# A nanobody against archaeal translation initiation factor 6

The starting design was a 123-residue nanobody lying along an exposed strand of its target, archaeal translation initiation factor 6, and reaching the helices on either side. All structures and binding effects were computed, not measured.

Target sequence: MEIRLETVLGSAEVGLFALPTDRYVILSKEINPSKVRVFQQVLKVDTILTSLADSILVAPFAAGNSNGLLLSKLVVDEELKKIKAALPDLNIHRLDTKYTAVGNLILCNDRGAVVSSLLGKNVAKVVADVLGTETVSSTVANRSYVGSLVAATNVGALVFVDAEDDELKLVEDVLHVNVDTGTVNGGVLFPRSGIAANSSGAIVGALTTGPELMTISRVFQR

Starting nanobody: QLQLVESGGGLVQAGGSLRLSCTASGFASSMGWFRQGPGKEREFVASIWSSGRIINYADSVKGRFTISRDNAKNTLYLQMNSLKSEDTAVYYCAAGNVFTDDPEYLRLLLVYWGKGTRVTVSS

Structure prediction before any mutation:
């Protein structure tokens, strides 16, 4: 079982409330129990219910893989302590940068990371060390917000539709996955907003059309 | 399919102590104790995460009850001291793979439940 159509907190933007990996998923603590159960069943990993930066959103405030987790500087000490206690073997770091929505600037899986040049080389090296991957600086569709423009797993990546062929090739080469472009939720251009996926399955926004689902299924299935 | 079997219940005088055990047929990241008193709804008692670092107690039992687990034996414990008549209940072991500090969410999200062990505290 691999794909489920859902809403979360009345929103089809289900990806904004989750950070999925093949080891854990961080979910907004505001998600009601029936929806949390769907994430557990589909993603099949330990489920960590928390706020980040006292927000109901997760995606802007974090980027992570099975090896590490990078957090916005806005994440408070109490949140950090709880995550460290729940995942004591995970490499966790609060990034020292002026950008607070670091999850929008970092695209990663267990094999690689693509980061915005806005972070600079020193921060990009910290990202590489925490995630245990090589990192490469690039854009997607000539935009700096690479993390928000791609939904990626260890199986595949769905990319913003206006991405250039060179950018698609770079994502494919760095993450070691097949890539395609597509939309979610009936034409929404930001795949990260409407998808929470790992190698076991995907939760996809409920407004996603049949053609969009065909692309998502091809990308995230082997 | 995870199976949970509680033991250690019984009759005890107020002020006394009792230790409950719950043996699981496999590993679960989150485990907890819940109880249902006569004519009452099932309520949260205590929970523990697999790391052993995150433990939560209901206010009514803080300082009197201690939850612990042995991951090698897949066994959960509840040490109950300074027992009161209000602690009289059927005690249930529960398990699942969710971390939360909200006991209502935990009650709703733990999927596996034992059949319970009865504790009676006489005055």
């Amino acid at each position: 079982m691999e794909i489920r159509l859902e809403t979360v907190l009345g929103s089809a933007e289900v990806g904004l409330f989750a950070l999925p990996t093949d080891r854990y998923v961080i979910l907004s603590k505001e998600i009601n129990p029936s929806k949390v159960r769907v994430f557990q069943q589909v993603l099949k990993v330990d489920t960590i219910l928390t706020s980040l930066a006292d927000s109901i959103l997760v995606a802007p405030f974090a980027a992570g893989n099975s090896n590490g987790l990078l957090l916005s500087k806005l994440v408070v000490d109490e949140e950090l302590k709880k995550i460290k206690a729940a995942l004591p073997d995970l490499n966790i770091h609060r990034l020292d940068t002026k950008y607070t929505a670091v999850g929008n600037l970092i695209l990663c899986n267990d094999r690689g990371a693509v980061v915005s040049s806005l972070l600079g080389k020193n921060v990009a090296k910290v990202v590489a060390d925490v995630l245990g991957t090589e990192t490469v600086s690039s854009t997607v569709a000539n935009r700096s917000y690479v993390g928000s423009l791609v939904a990626a797993t260890n199986v595949g990546a769905l990319v913003f539709v206006d991405a250039e062929d060179d950018e698609l090739k770079l994502v494919e080469d760095v993450l070691h996955v097949n890539v395609d472009t597509g939309t979610v939720n009936g034409g929404v251009l930001f795949p990260r907003s409407g998808i929470a996926a790992n190698s076991s399955g995907a939760i996809v926004g409920a407004l996603t059309t049949g053609p969009e689902l065909m692309t998502i299924s091809r990308v995230f299935q082997r | 399919q995870l199976q949970l079997v509680e033991s250690g219940g019984g009759l005890v005088q107020a002020g006394g102590s009792l230790r409950l055990s719950c043996t699981a047929s496999g590993f679960a990241s989150s485990m907890g104790w819940f109880r249902q008193g006569p004519g009452k709804e099932r309520e949260f008692v205590a929970s523990i995460w697999s790391s052993g670092r995150i433990i939560n107690y209901a206010d009514s039992v803080k300082g009197r009850f201690t939850i612990s687990r042995d991951n090698a034996k897949n066994t959960l414990y509840l040490q109950m001291n300074s027992l009161k008549s209000e602690d009289t209940a059927v005690y249930y072991c529960a398990a699942g793979n969710v971390f939360t500090d909200d006991p209502e969410y935990l009650r709703l999200l733990l999927v596996y439940w034992g059949k319970g062990t009865r504790v009676t505290v006489s005055s």

Numbering is sequential along each chain rather than by an antibody scheme. Binder Asn97 and Phe99 paired backbone to backbone with the target strand at Thr47 and Leu49. On one side, binder Trp49, Ser51 and Ile54 met the target helix carrying Ala85 and Ala86. On the other, binder Tyr105, Leu108 and Leu109 gathered around target Pro33.

## The loop before target Pro33

Candidate 1 carried p.Tyr105Val, replacing a tyrosine that hydrogen-bonded to the backbone of target Ile31 and lay against Asn32 and Pro33. It ranked better and became the baseline. The valine only grazed target Leu49, while binder Phe99 replaced Ile54 against target Ala85. These contacts did not readily explain the gain.

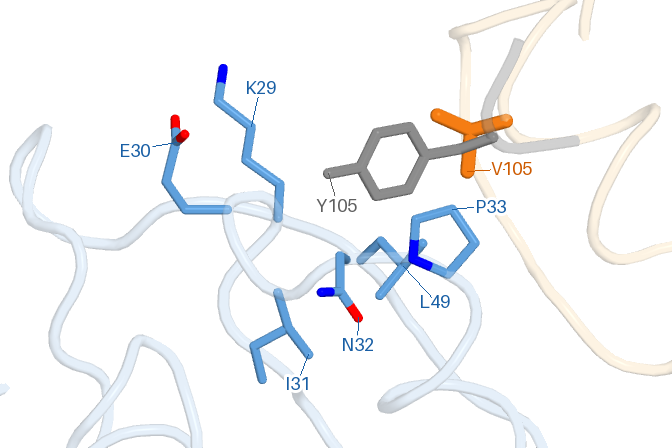
Binder p.Tyr105Val, with the old side chain gray, the new one orange, and target residues including Ile31, Pro33 and Leu49 blue. Each close-up shows one of several predicted models, with close polar atoms joined by dashes; a bond that most other predictions lack is treated as absent in the text.

## The central strand

Candidate 2 combined p.Trp49Lys/p.Phe99Ile. Both original rings touched target Ile48 and Ala86, and the tryptophan also hydrogen-bonded to the Ala86 backbone. The result was a large predicted loss. No reliable binding geometry emerged, possibly because two broad hydrophobic surfaces had gone at once.

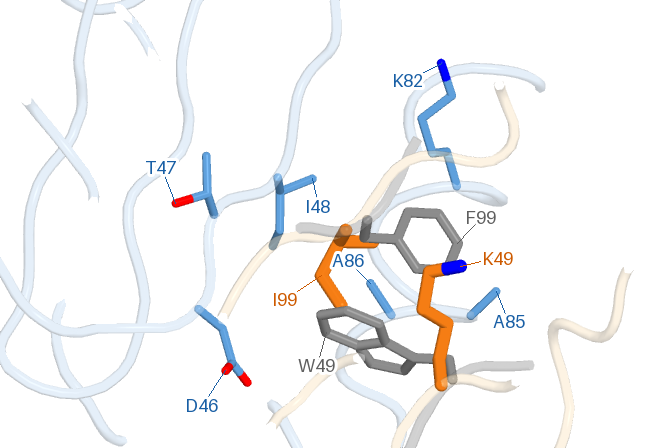
Binder p.Trp49Lys/p.Phe99Ile beside target Asp46, Ile48 and Ala86.

In candidate 3, p.Ser29Asn/p.Phe99Tyr altered a serine hydrogen-bonded to target Asp46 and the phenylalanine lying on target Ile48, Ala85 and Ala86. It ranked far worse. The nanobody could not be placed with confidence, and this pair alone could not show which mutation was responsible.

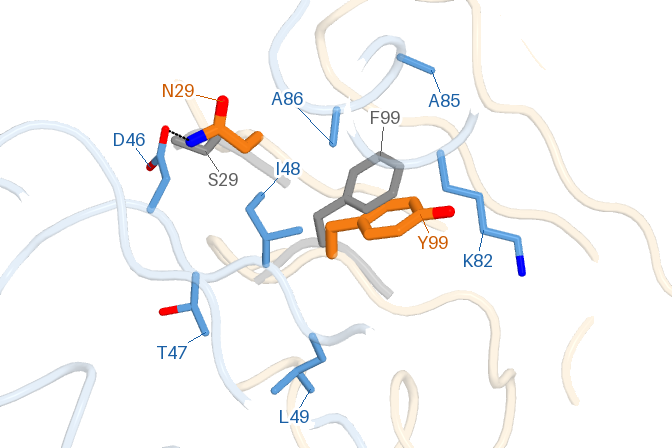
Binder p.Ser29Asn/p.Phe99Tyr near target Asp46, Ile48 and Ala85.

Candidate 4 was p.Asn97Gly/p.Phe99Ile. Both residues paired with the target strand, and in this baseline the asparagine also hydrogen-bonded to target Gln40 and the Val45 backbone. Much weaker binding was predicted, with no dependable pose. Glycine may have loosened the loop, or branched isoleucine may have fitted poorly where the ring had been.

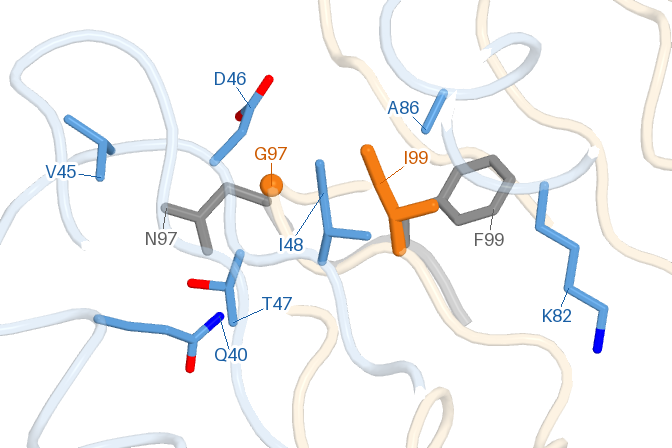
Binder p.Asn97Gly/p.Phe99Ile with target Gln40, Val45, Thr47 and Ile48.

Candidate 5, p.Ser29Trp/p.Val98Thr, changed the serine bonded to target Asp46 and a valine resting on target Leu49. It fell far below the baseline in rank, and its placement was uncertain. Either bulk at a small polar site or a hydroxyl facing leucine could have been the cause.

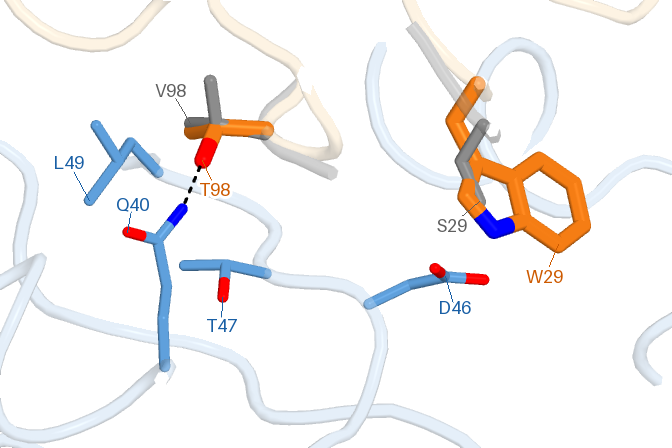
Binder p.Ser29Trp/p.Val98Thr alongside target Asp46, Thr47 and Leu49.

## The charged rim

Candidate 6 introduced p.Asp101Glu/p.Val111Asp. The aspartate had formed a salt bridge with target Lys82, whereas the valine had no lasting contact. This was a predicted gain, and both mutations entered the baseline. Binder Asp111 now made a salt bridge with target Arg37, while Glu101 only brushed target Lys82. The new charge pair was the likelier contributor, though neither mutation was tested alone.

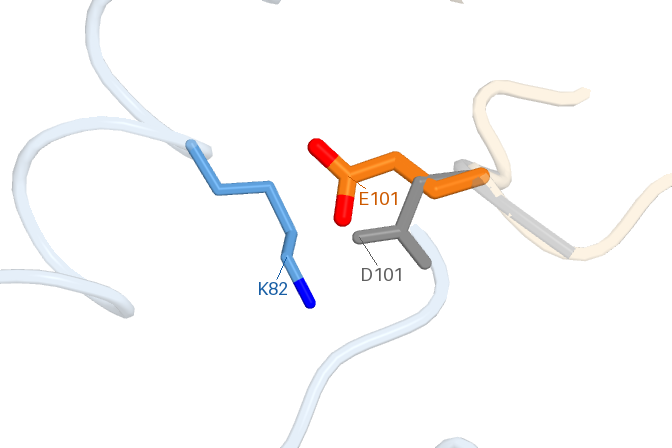
Binder p.Asp101Glu next to target Lys82.

## The aromatic rings near target Ala86

Candidate 7 carried p.Trp49Tyr/p.Glu104Asp. The tryptophan touched target Asp46, Ile48 and Ala86, and the glutamate had no regular target partner. It ranked far worse. Binder Tyr49 hydrogen-bonded to target Asp46 but gave up Ile48 and the bond to the Ala86 backbone. Binder Asn97 also lost target Gln40, and binder Asp104 stayed unengaged. The smaller ring probably filled the site less well, although the second mutation could have contributed.

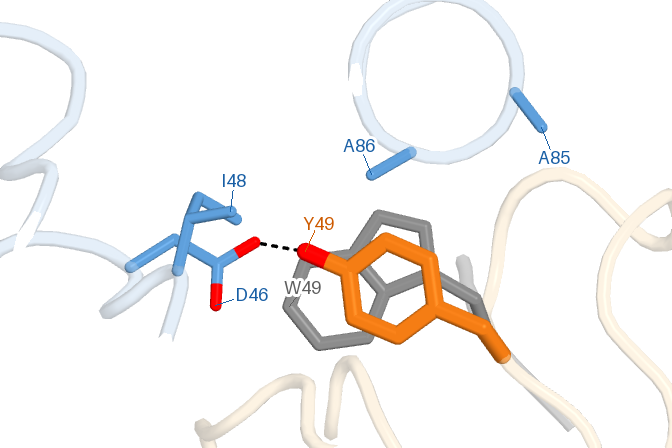
Binder p.Trp49Tyr among target Asp46, Ile48, Ala85 and Ala86.

Candidate 8 made p.Phe99Tyr alone, at a ring then touching target Ile48, Lys82, Ala85 and Ala86. The ranking was essentially unchanged, so the baseline kept phenylalanine. Tyrosine preserved the strand pairing and the Ile48 contact, while binder Ile54 took up target Ala85 and Ala86, perhaps compensating. That tolerance cast suspicion on p.Ser29Asn in candidate 3, albeit on a different baseline.

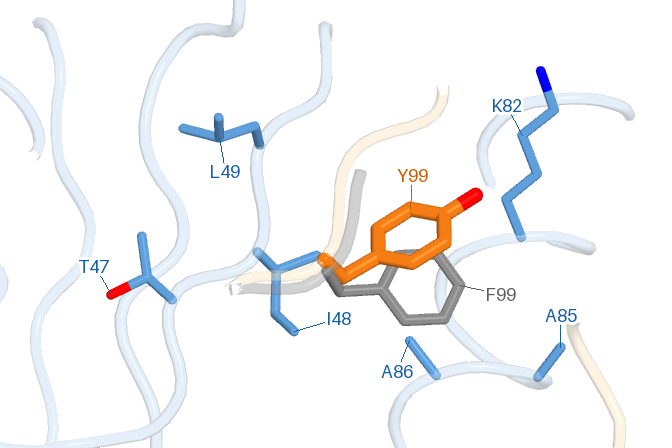
Binder p.Phe99Tyr with target Ile48, Lys82, Ala85 and Ala86.

## Around target Pro33 and Arg37

Candidate 9, p.Ser30Thr/p.Val105Tyr, changed a serine without a stable target contact and the valine that skimmed target Leu49. It brought a large predicted gain and became the baseline. The restored tyrosine hydrogen-bonded to the backbones of target Lys29 and Ile31 and lay against Pro33 and Leu49. Binder Thr30 remained unengaged, while Trp49 exchanged target Asp46 and Ile48 for Lys82 and Ala85 and lost its hydrogen bond to Ala86.

Since valine had outranked tyrosine in candidate 1, the tyrosine's value may have depended on its surroundings, or the threonine may have helped indirectly.

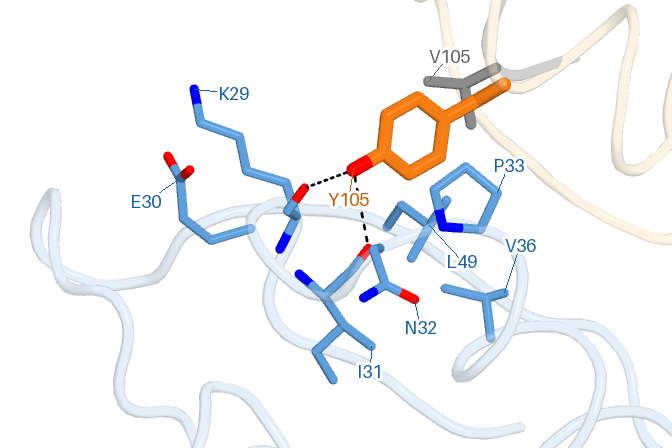
Binder p.Val105Tyr beside target Lys29, Ile31, Pro33 and Leu49.

Candidate 10 paired p.Val98Ser/p.Leu109Gln. The valine rested on target Thr47 and Leu49, and the leucine on target Pro33, Val36 and Arg37. The variant was expected to be a much weaker binder. It had no convincing pose, plausibly because both mutations put polar groups into largely hydrophobic contacts.

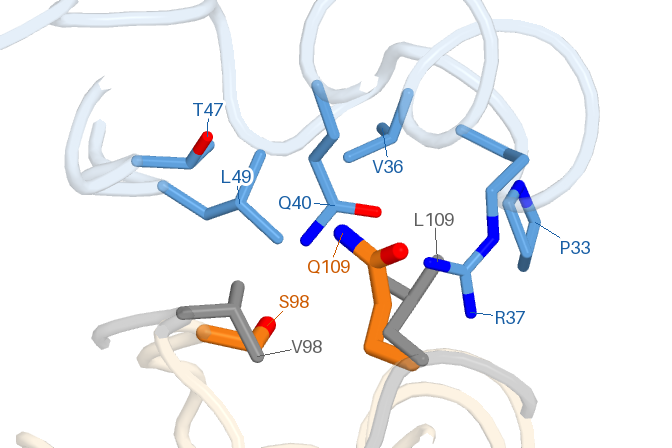
Binder p.Val98Ser/p.Leu109Gln, superimposed on the baseline's pose, with target Pro33, Val36, Arg37 and Leu49.

In candidate 11, p.Tyr105Asp replaced the ring that spanned target Pro33 and Leu49 and bonded to the nearby loop. It ranked worse. Aspartate scarcely reached either residue and made neither hydrogen bond, suggesting that a short, charged side chain was a poor substitute in this baseline.

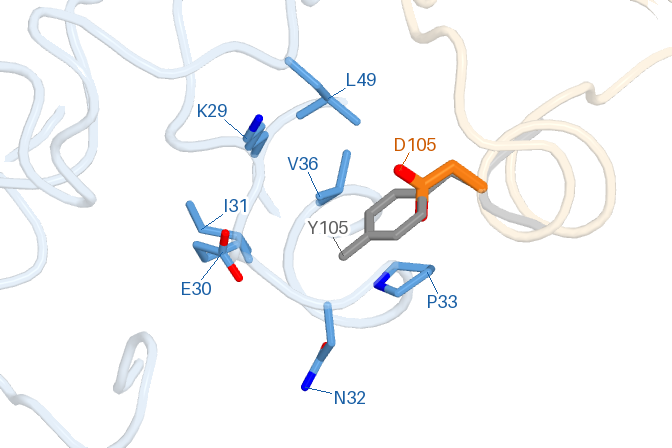
Binder p.Tyr105Asp near target Lys29, Ile31, Pro33 and Leu49.

Candidate 12, p.Leu109Val, shortened the leucine that contacted target Pro33, Val36 and Arg37 and whose backbone hydrogen-bonded to that arginine. A large loss was predicted. Valine kept Pro33 and Val36 but lost both interactions with Arg37, while binder Tyr105 gained target Val36 and lost its bond to Lys29. Leucine's reach seemed to help position this whole segment.

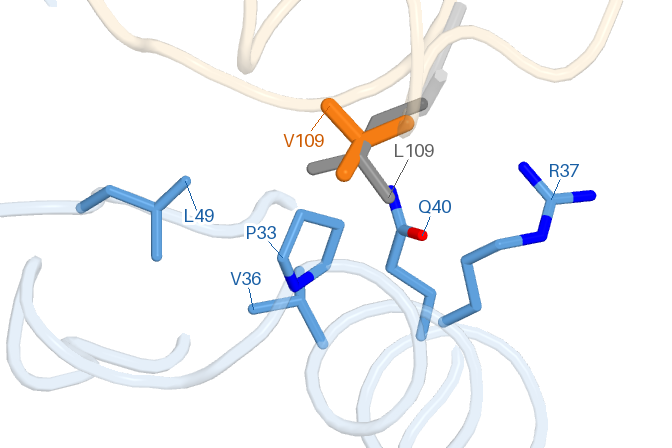
Binder p.Leu109Val facing target Pro33, Val36 and Arg37.

## The two flanking helices

Candidate 13 was p.Trp49Tyr/p.Ser51Gly. The tryptophan lay across target Lys82, Ala85 and Ala86, and the serine hydrogen-bonded to the Ala85 backbone. It ranked far worse. Both replacements merely grazed Ala85, and binder Val98 and Tyr105 lost their contacts with target Thr47 and Lys29, respectively. A looser hold on this helix may have disturbed the wider interface.

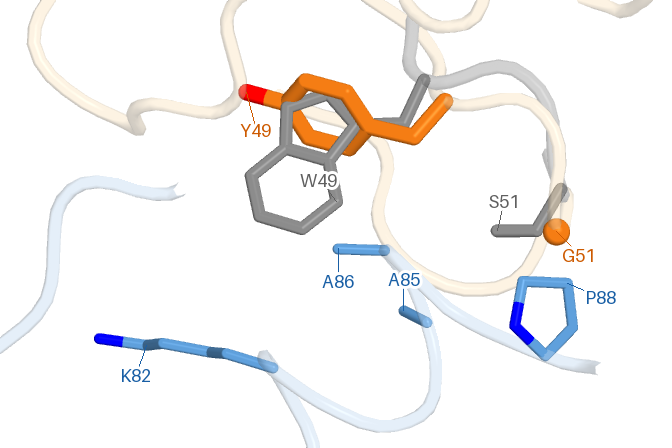
Binder p.Trp49Tyr/p.Ser51Gly by target Lys82, Ala85, Ala86 and Pro88.

Candidate 14, p.Trp49Val/p.Tyr105Trp, changed the tryptophan on that same helix and the tyrosine bonded to target Lys29 and Ile31. Binding was expected to be far weaker, and the geometry was unresolved. Valine probably covered too little of the helix, and tryptophan lacks tyrosine's hydroxyl, but their effects could not be separated.

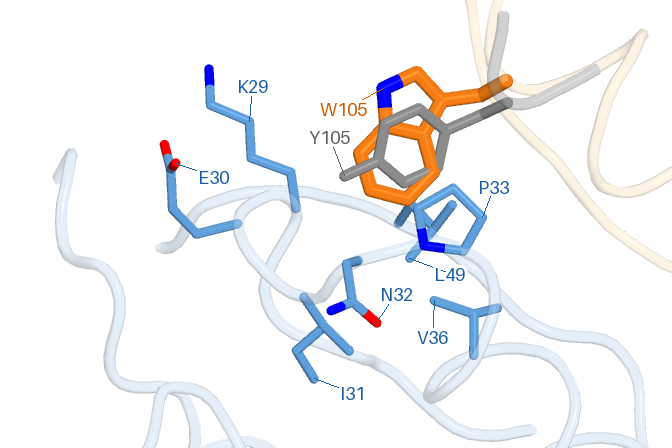
Binder p.Tyr105Trp with target Lys29, Ile31, Pro33 and Leu49.

Candidate 15 used p.Leu109Ile, exchanging the leucine on target Pro33, Val36 and Arg37 for its isomer. The predicted loss was large. Isoleucine touched the same residues, but its backbone bond to Arg37 disappeared, as did the bond from binder Tyr105 to target Lys29. Isoleucine and valine both branch next to the backbone, so shape probably mattered beyond size alone.

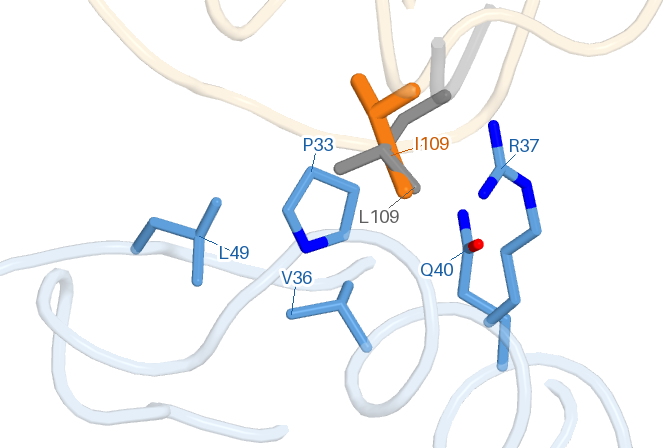
Binder p.Leu109Ile against target Pro33, Val36 and Arg37.

Candidate 16 combined p.Ser51Phe/p.Leu109Tyr, at the serine bonded to the target Ala85 backbone and the leucine on the target's Pro33 helix. It ranked far worse. With no trustworthy pose to inspect, crowding by either new ring was only a plausible explanation.

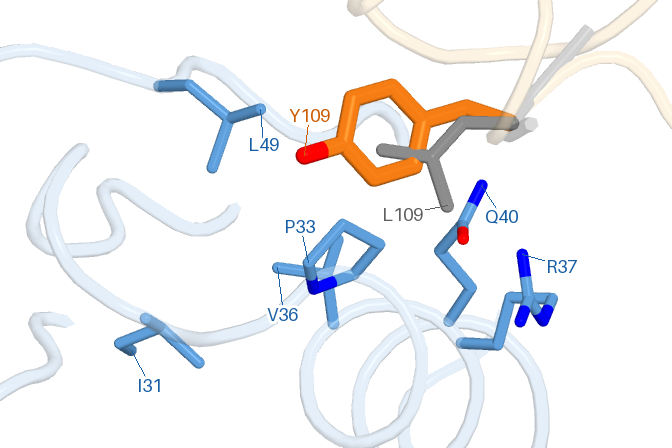
Binder p.Leu109Tyr near target Ile31, Pro33, Val36 and Arg37.

## The whole interface

Candidate 9 was the best overall, ranking far better than the start, with a confidently predicted interface. It differed from the start by p.Ser30Thr/p.Asp101Glu/p.Val111Asp, position 105 having returned to tyrosine.

Final nanobody: QLQLVESGGGLVQAGGSLRLSCTASGFASTMGWFRQGPGKEREFVASIWSSGRIINYADSVKGRFTISRDNAKNTLYLQMNSLKSEDTAVYYCAAGNVFTEDPEYLRLLLDYWGKGTRVTVSS

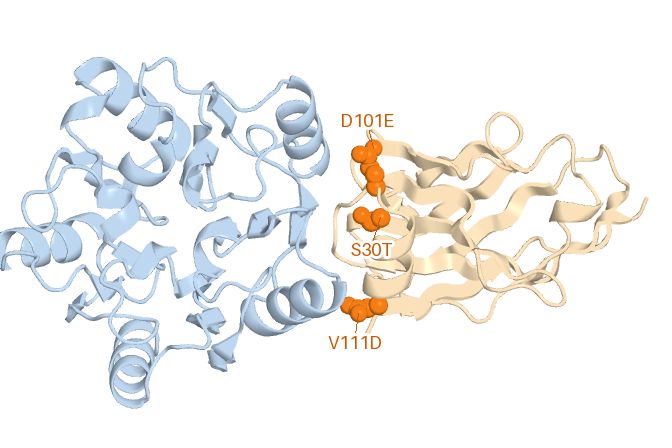
The final complex, with the target pale blue, the binder pale orange, and side chains that differ from the start as orange spheres.

The predictions favored a binder whose Asn97 and Phe99 paired with the target strand, with hydrophobic Val98 against target Leu49. Tyrosine was tolerated at binder position 99. On the target's Ala85 helix, they favored broad Trp49 and small, hydrogen-bonding Ser51 from the binder. Near target Pro33, the clearest preference was leucine at binder position 109, accompanied in the best design by Tyr105 reaching the target's loop backbone. At the rim, binder Ser29 hydrogen-bonded to target Asp46, and the binder's acidic Glu101 and Asp111 met target Lys82 and Arg37.

Single mutations argued against valine or isoleucine at binder position 109 and aspartate at 105. On the less direct evidence of paired mutations, the predictions also favored avoiding smaller residues at 49, larger ones at 29 or 51, glycine at 51 or 97, isoleucine at 99, and polar side chains at 98 or 109.